# Shaping a minibinder for the NADH:ubiquinone oxidoreductase 24 kD subunit

An exposed strand edge offers backbone hydrogen bonds, while the greasy and aromatic side chains beside it call for close packing. How can one small protein satisfy both? That is the problem posed by this site on the NADH:ubiquinone oxidoreductase 24 kD subunit from the Terrabacteria group. All structures and effects here are computed, with each outcome resting on how a predicted interface is rated rather than on an experiment.

Target sequence: MTKENLYLCMGSACHQLGVYEVLPQLQELITRYDLEDKIELKGSFCLETCSVGIVMKFKEKVFTKINPENIETKFQEEILPSILAVVQ

Starting binder, 88 residues: GPGLSSSERALKEMREFRRRLIEALEEAGVKNEEEREALEVNKKILRNGPGEVSYEDAYKFLKAIRYLKNVPSKRLRRIVRKKAYPNQ

Here is the predicted structure of the unmutated complex.
């Protein structure tokens, strides 16, 4: 299985919105679900979407309004299904 | 000529700010490990160009920014004002 990149916005707007907390939370989630061989967490300074919330990108999908309070739910609802969808 | 896109403009502004911050830190001289880490990670990101950074470099960068924003030194604030914000 090819490893997929998960990008988290590193732009200055995201610094004020809690990205310092979100980044390690994402890495802990990857470890918790034993996905280190499938997902590579990276920062990006050039995401395509400007928004008022933290932005992350996975498999060409952009997720906005990310914060420390919703990131676990967002990962479980959006990232896990897309990486675990093997048979349909 | 044609103008830069919003993403390209944001990236250019971040590169200029980072360059000025590096110059300020080098002029002031680093006094602790947090300042040394801030200097080194910003230099590495600047040298690698626009785009993406590893998880480790992203974490170091965000940690450094949080340190500089939350525990500002009078020494650093004075020098950063002179170099990074010369019209202040």
């Amino acid at each position: 299985m090819t490893k997929e990149n998960l990008y988290l916005c590193m732009g200055s707007a995201c610094h004020q919105l809690g990205v310092y907390e979100v980044l390690p939370q994402l890495q802990e989630l990857i470890t918790r679900y034993d996905l280190e061989d499938k997902i590579e967490l990276k920062g990006s300074f050039c995401l395509e979407t400007c928004s008022v919330g933290i932005v992350m990108k996975f498999k060409e999908k952009v997720f906005t309004k990310i914060n420390p309070e919703n990131i676990e739910t967002k990962f479980q609802e959006e990232i896990l299904p897309s990486i675990l969808a093997v048979v349909q | 000529g044609p103008g830069l896109s919003s993403s390209e403009r944001a990236l250019k502004e971040m590169r200029e700010f980072r360059r000025r911050l590096i110059e300020a830190l080098e002029e002031a001289g680093v006094k602790n490990e947090e300042e040394r880490e801030a200097l080194e990670v910003n230099k590495k990101i600047l040298r690698n160009g626009p785009g993406e950074v590893s998880y480790e470099d992203a974490y170091k960068f965000l940690k450094a920014i949080r340190y500089l924003k939350n525990v500002p030194s009078k020494r650093l604030r004075r020098i950063v004002r002179k170099k990074a914000y010369p019209n202040q």

The binder begins with a short strand paired against the target's Gly43 region and its third helix lying across target Met10, Tyr20 and Leu23. Each new design is compared with the best so far, called the working design.

## The outer helices and the central helix

What does R9K + R78K do? Neither binder arginine has a steady contact with the target. The design ranks about the same and is set aside. The lysines make no lasting contact either, and they preserve the positive charge.

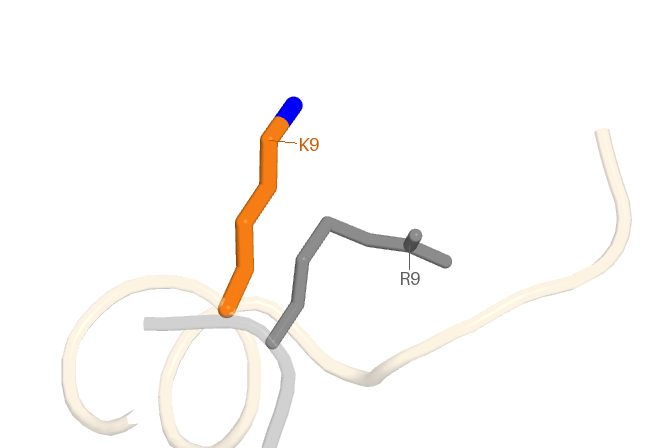
R9K, with no target residue near enough to draw; close-ups show old side chains in gray, new ones in orange and target residues in blue. Throughout, dashed lines are the polar contacts of just the one model drawn; the text follows the consensus of the predictions, so the two can differ.

How does L62I + K63A fare? Binder Leu62 rests against target Met10, Val19, Tyr20 and Leu23, while Lys63 grazes Tyr20. The predicted effect is negative, and no reliable bound arrangement emerges. Isoleucine branches closer to the backbone and may fit this hydrophobic patch poorly, though losing the lysine could also matter.

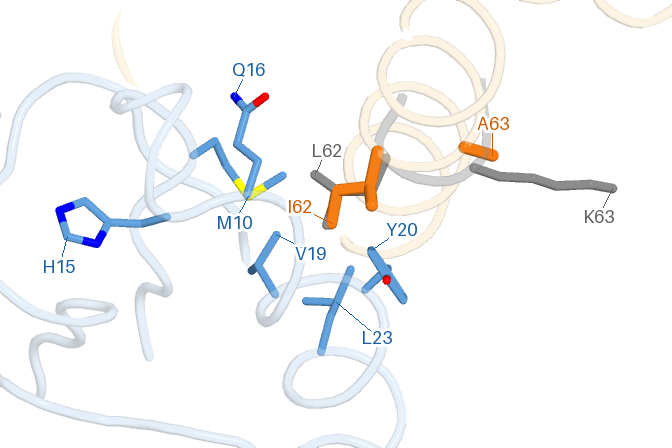
L62I + K63A near target Met10, Val19, Tyr20 and Leu23.

What about R78K + A84W? Both positions lie in the binder's fourth helix, without steady target contacts. This design ranks far better and becomes the working design. Trp84 packs against target Gly11, Ser12 and His15, and its backbone hydrogen-bonds to Gln16, while a few contacts elsewhere shift. Lys78 still makes no contact, and R78K was part of an earlier neutral pair. The tryptophan is therefore the likely cause, its broad ring covering surface that alanine cannot reach.

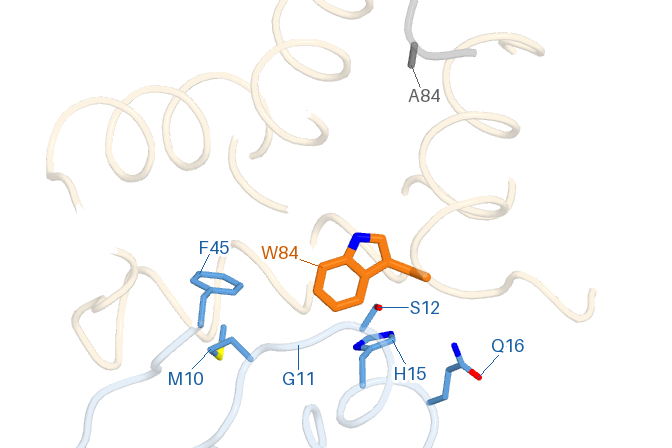
A84W near target Gly11, Ser12, His15 and Gln16, with the old binder laid onto the new pose.

## The strand and the start of the third helix

What follows from V53Y + Y55H? Binder Val53 lies against target Gly43, and Tyr55 against Leu23, Pro24, Gln27 and Leu41. They also form backbone hydrogen bonds with Gly43 and Leu41, respectively. The pair is predicted to impair binding severely. Both bonds survive, but Tyr53 packs against target Phe45 instead of Gly43, and His55 loses Leu23 and Pro24. Crowding at the strand and a smaller, more polar ring at 55 could both contribute.

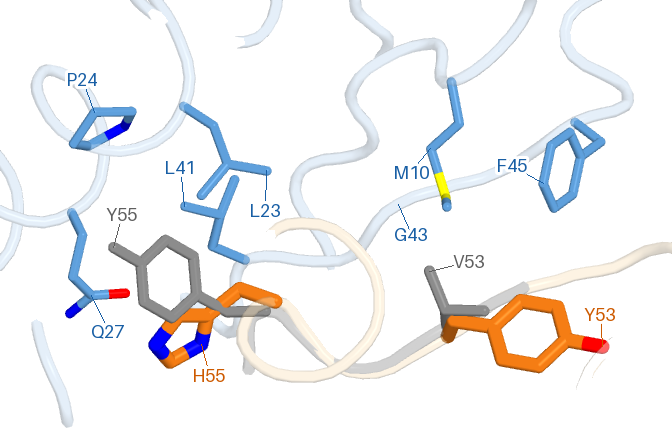
V53Y + Y55H near target Leu23, Pro24, Gln27, Leu41, Gly43 and Phe45.

How does the complex respond to Y55M + W84L? Binder Tyr55 bridges the target's helix and strand, and Trp84 covers target Gly11, Ser12 and His15. The predicted effect is strongly negative, leaving the binder's placement uncertain. Both replacements are hydrophobic, so broad, flat rings may matter more than greasiness alone, though their roles cannot be separated here.

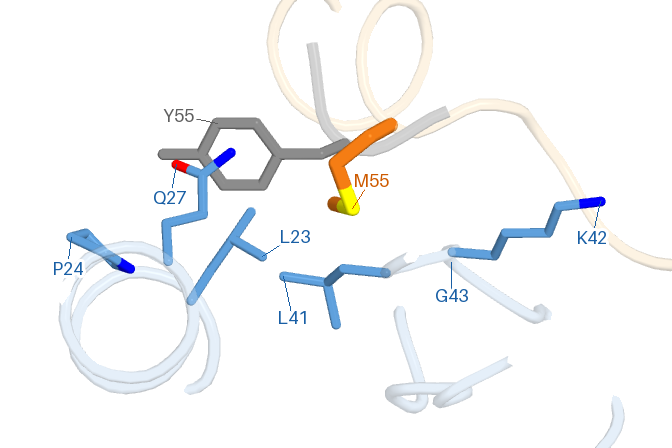
Y55M near target Leu23, Pro24, Gln27 and Leu41.

And E52I + P72K? On the binder's strand, Glu52 packs against and hydrogen-bonds to target Tyr7 and forms a salt bridge with Lys42. Pro72, in a loop, has no steady contact. The pair is expected to help, and this becomes the working design. Ile52 lies against target Tyr7, Lys42 and Ser44, while Lys72 stays off the interface. Isoleucine suits strands, and its packing may outweigh polar bonds that compete with water, although P72K is never tested alone.

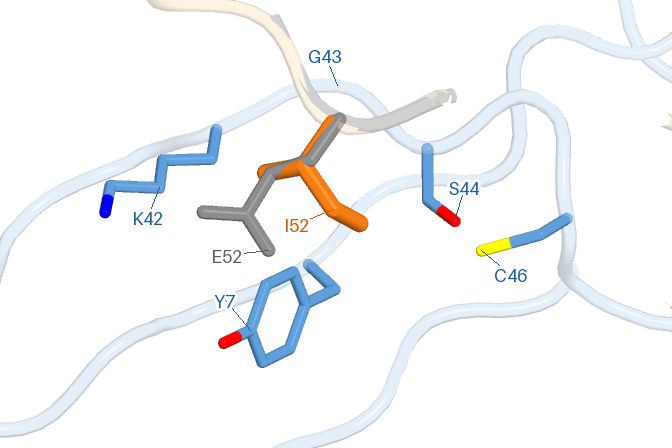
E52I near target Tyr7, Lys42 and Ser44.

## The binder's outer surface and its contact face

Does R20E + R75K make a difference? These binder arginines, in the first and fourth helices, have no steady target contacts. The ranking hardly moves, so the working design stays. Binder Lys83 gains packing against target Ser12, but neither new side chain engages the target, which probably explains why a charge reversal counts for so little.

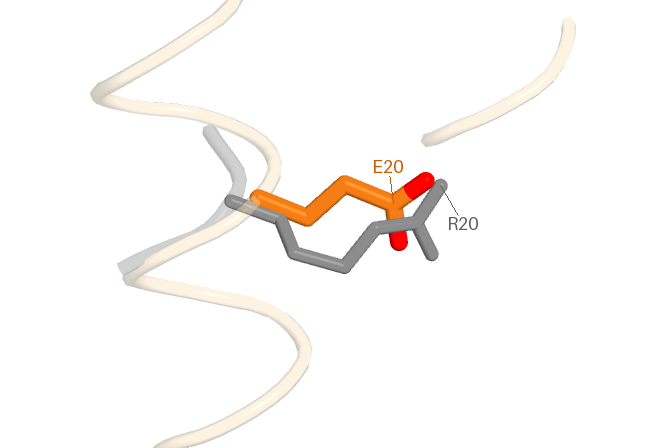
R20E, with no target residue close enough to draw.

What happens with V53F + Y59K? Binder Val53 sits against target Gly43 and Phe45. Tyr59 packs against target Tyr20 and Leu23 and hydrogen-bonds to Tyr20. The pair is predicted to destabilize the complex greatly, and no dependable binding position is found. Phenylalanine may crowd the strand, while lysine puts a charge where a ring met a largely nonpolar surface.

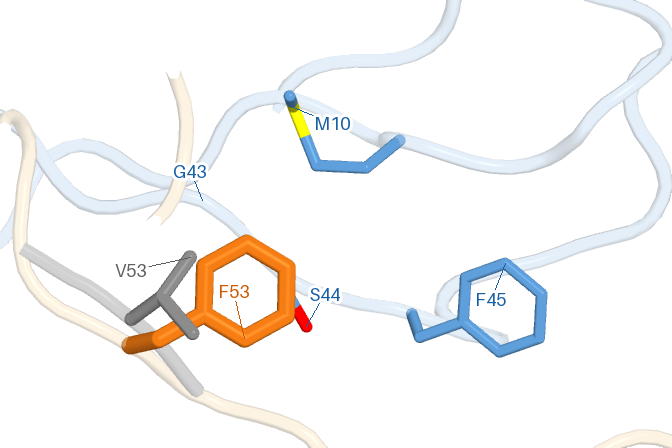
V53F near target Met10, Gly43, Ser44 and Phe45.

Where does R20E + N70D land? Neither binder Arg20 nor Asn70, in the third helix, holds a contact with the target. The predicted effect is neutral, and the changes are not kept. Both new acids also stay clear of the target, suggesting that these positions tolerate negative charge.

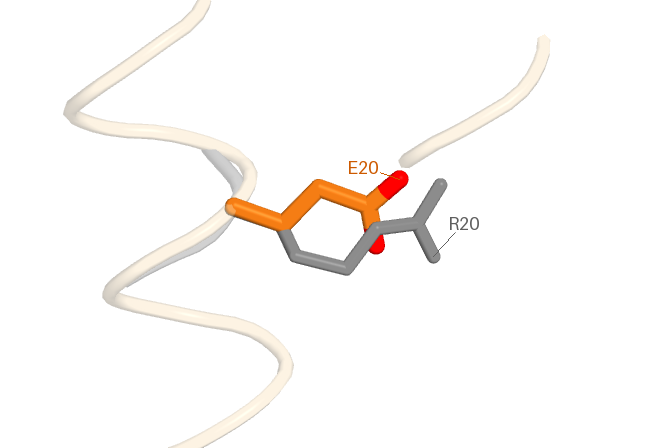
R20E, again with no target residue in drawing range.

What comes of S7Y + S54L? Binder Ser7, in the first helix, touches target Cys46 and hydrogen-bonds to its backbone. Ser54, on the strand, only brushes target Leu41 and Gly43. The design ranks far worse, with no trustworthy model of the complex. Either larger side chain might obstruct a close approach, and tyrosine is unlikely to reproduce serine's short-range bond.

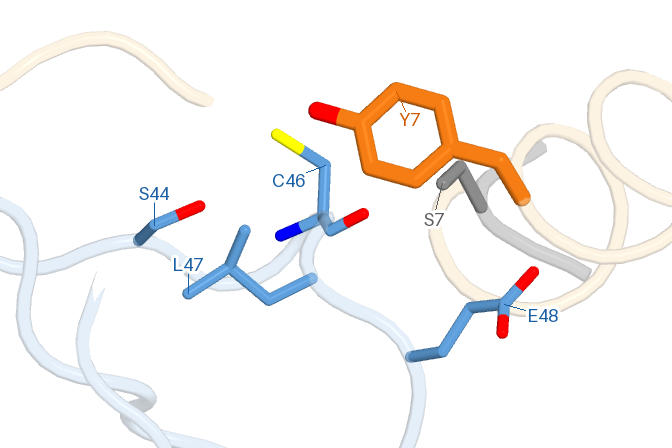
S7Y near target Ser44, Cys46, Leu47 and Glu48, with the variant laid onto the earlier design's pose.

How about K12E + V53F? Binder Lys12 has no steady contact, while Val53 nestles against target Gly43 and Phe45. This is expected to hurt badly. Glu12 stays off the interface, and Phe53 keeps valine's contacts while adding target Met10. However, binder Ser7 loses its bond to target Cys46, Ile45 leaves target Phe45, and Ile52 leaves target Ser44. The ring probably pushes its neighbours out of place, so an added contact need not mean a better fit.

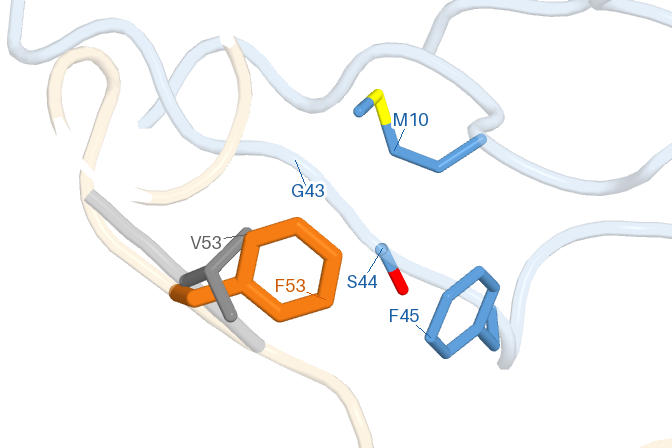
V53F beside target Met10, Gly43, Ser44 and Phe45.

## The binder's tail

What is the effect of K83H + P86L? The backbone of binder Lys83 hydrogen-bonds to target Ser12, and Pro86 rests on target Gln16. The pair is predicted to impair binding. Both replacements merely skim those partners, and binder Tyr55 loses its backbone bond with target Leu41, although Trp84 gains target Met10. The original residues may hold the tail in a more suitable shape.

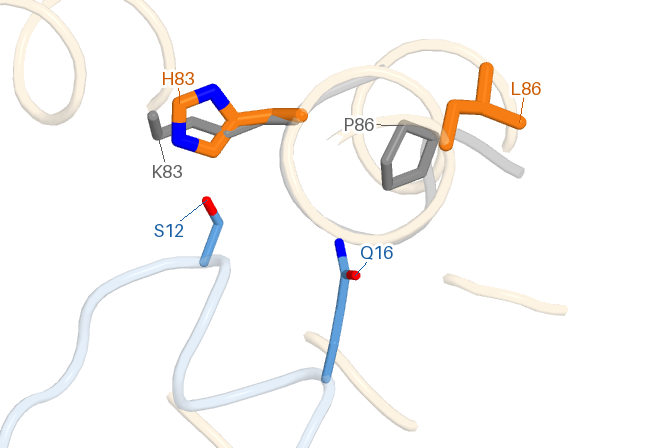
K83H + P86L near target Ser12 and Gln16.

What if the changes are K83N + P86F? They replace the same binder residues, which meet target Ser12 and Gln16. This design ranks worse. Asn83 scarcely reaches Ser12, Phe86 has no steady contact, and binder Tyr85 loses its packing and hydrogen bond with target His15. Proline's rigidity may help position the tail, but both tail designs also replace Lys83, so the cause remains open.

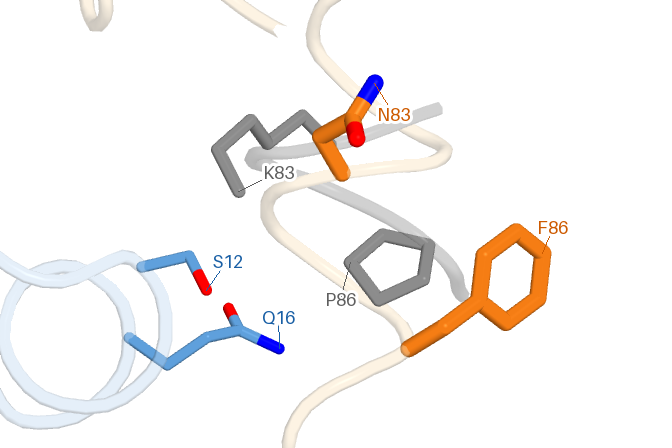
K83N + P86F near target Ser12 and Gln16.

## The third helix and the contacts around target Phe45

How does V53Y + L62K rank? Binder Val53 meets target Gly43 and Phe45, and Leu62 meets Met10, Val19 and Tyr20. It ranks far worse, and the prediction settles on no convincing arrangement. Lysine would bring a charge into a hydrophobic patch, while every design with a ring at 53 has fared poorly, so either change could be responsible.

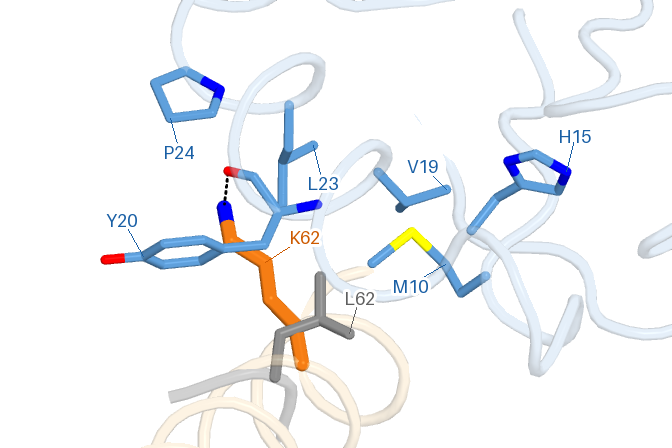
L62K near target Met10, Val19, Tyr20 and Leu23.

What does K63S + I65T bring? Binder Lys63 and Ile65 make only glancing contact with target Tyr20 and His15, respectively. The predicted effect is strongly negative, with no reliable placement of the binder. Such light contacts do not explain this. Serine and threonine are weaker helix formers, so the binder's third helix itself may suffer.

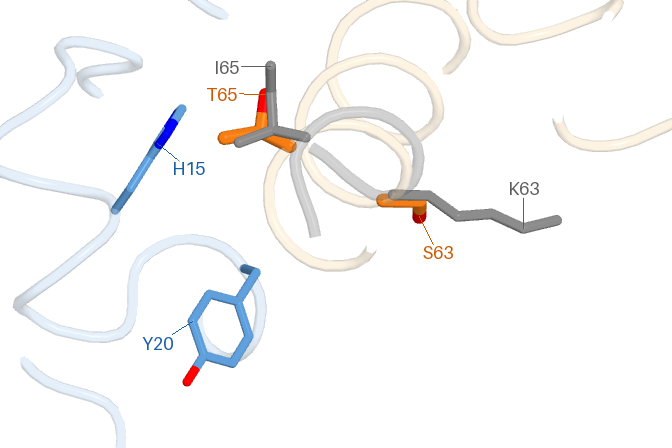
K63S + I65T near target His15 and Tyr20.

What happens under R66P + P86D? Binder Arg66 lies against target Tyr20, and Pro86 against Gln16. The changes are predicted to destabilize the complex sharply, leaving its geometry unresolved. Proline lacks the backbone NH that a helix needs and may distort this one, while aspartate at 86 removes the tail's rigid ring.

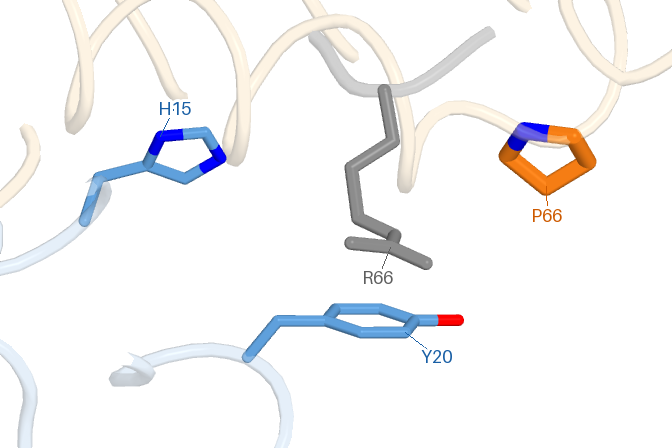
R66P near target His15 and Tyr20, with the variant laid onto the earlier design's pose.

How does I45M + A58V turn out? Ile45, in the binder's second helix, touches target Phe45, and Ala58 sits against target Met10 and Leu23. The pair is expected to hurt greatly, and no credible bound structure results. Valine may be too bulky for alanine's space, though flexible methionine could also loosen the packing around Phe45.

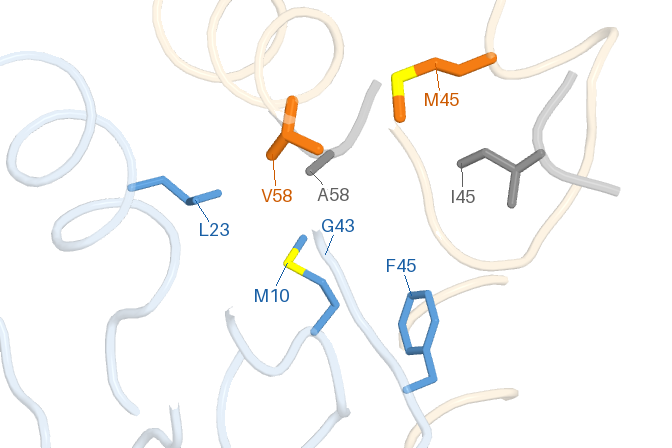
I45M + A58V near target Met10, Leu23, Gly43 and Phe45.

What about G51L + Y59F? Gly51, in a binder loop, makes a backbone hydrogen bond with target Phe45. Tyr59 hydrogen-bonds to target Tyr20 and packs against it and Leu23. The design ranks far worse. Leu51 keeps the backbone bond and adds packing with target Phe45 and Cys46. Phe59 keeps its packing and adds target Pro24, but cannot make the hydrogen bond. Binder Ser7 also loses its bond to target Cys46, and Ala58 leaves target Leu23. The missing hydroxyl, a loop strained without glycine, or both could account for the result.

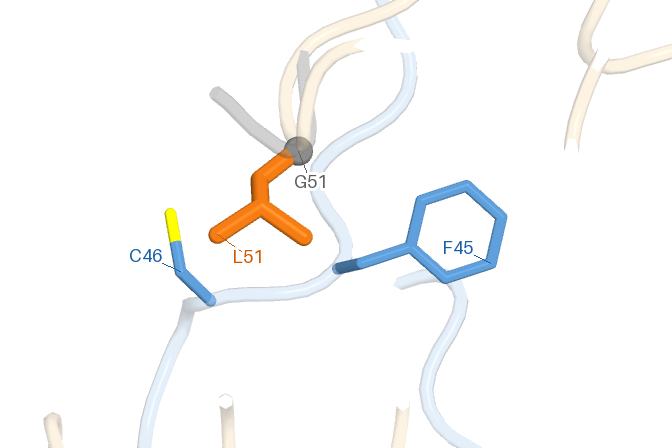
G51L near target Phe45 and Cys46.

## What this target wants from a binder

The best design carries E52I + P72K + R78K + A84W. It ranks far better than the start, and its interface is predicted with confidence.

Final sequence: GPGLSSSERALKEMREFRRRLIEALEEAGVKNEEEREALEVNKKILRNGPGIVSYEDAYKFLKAIRYLKNVKSKRLRKIVRKKWYPNQ

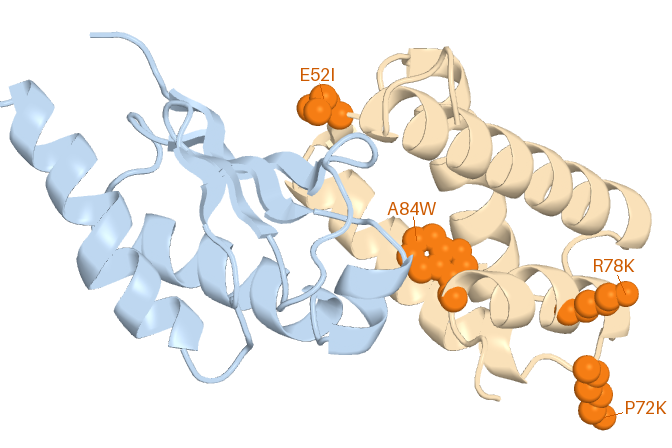
The whole final complex, with the target in pale blue, the binder in pale orange and side chains that differ from the start as orange spheres.

The predictions favor backbone pairing from binder Gly51, Val53 and Tyr55 to target Phe45, Gly43 and Leu41. They favor a compact side chain at binder position 53 and a branched hydrophobic one at 52, facing target Tyr7 and Lys42. Against the target's helix and Met10, the preferred binder pattern is tyrosine at 55 and 59, small alanine at 58 and leucine at 62. The best-supported gain is a large aromatic at 84, covering target Gly11, Ser12 and His15, with binder Lys83, Tyr85 and Pro86 kept around it. Small Ser7 supplies a hydrogen bond to the backbone of target Cys46.

The predictions disfavor rings at binder position 53, added bulk at 7, 51 or 58, charge at 59 or 62, and poor helix formers in the third helix. Because changes came in pairs, most of these preferences are inferences, with the warning about position 53 recurring most often. The substitutions tried at binder positions 9, 20, 70 and 75, away from the target, make little predicted difference.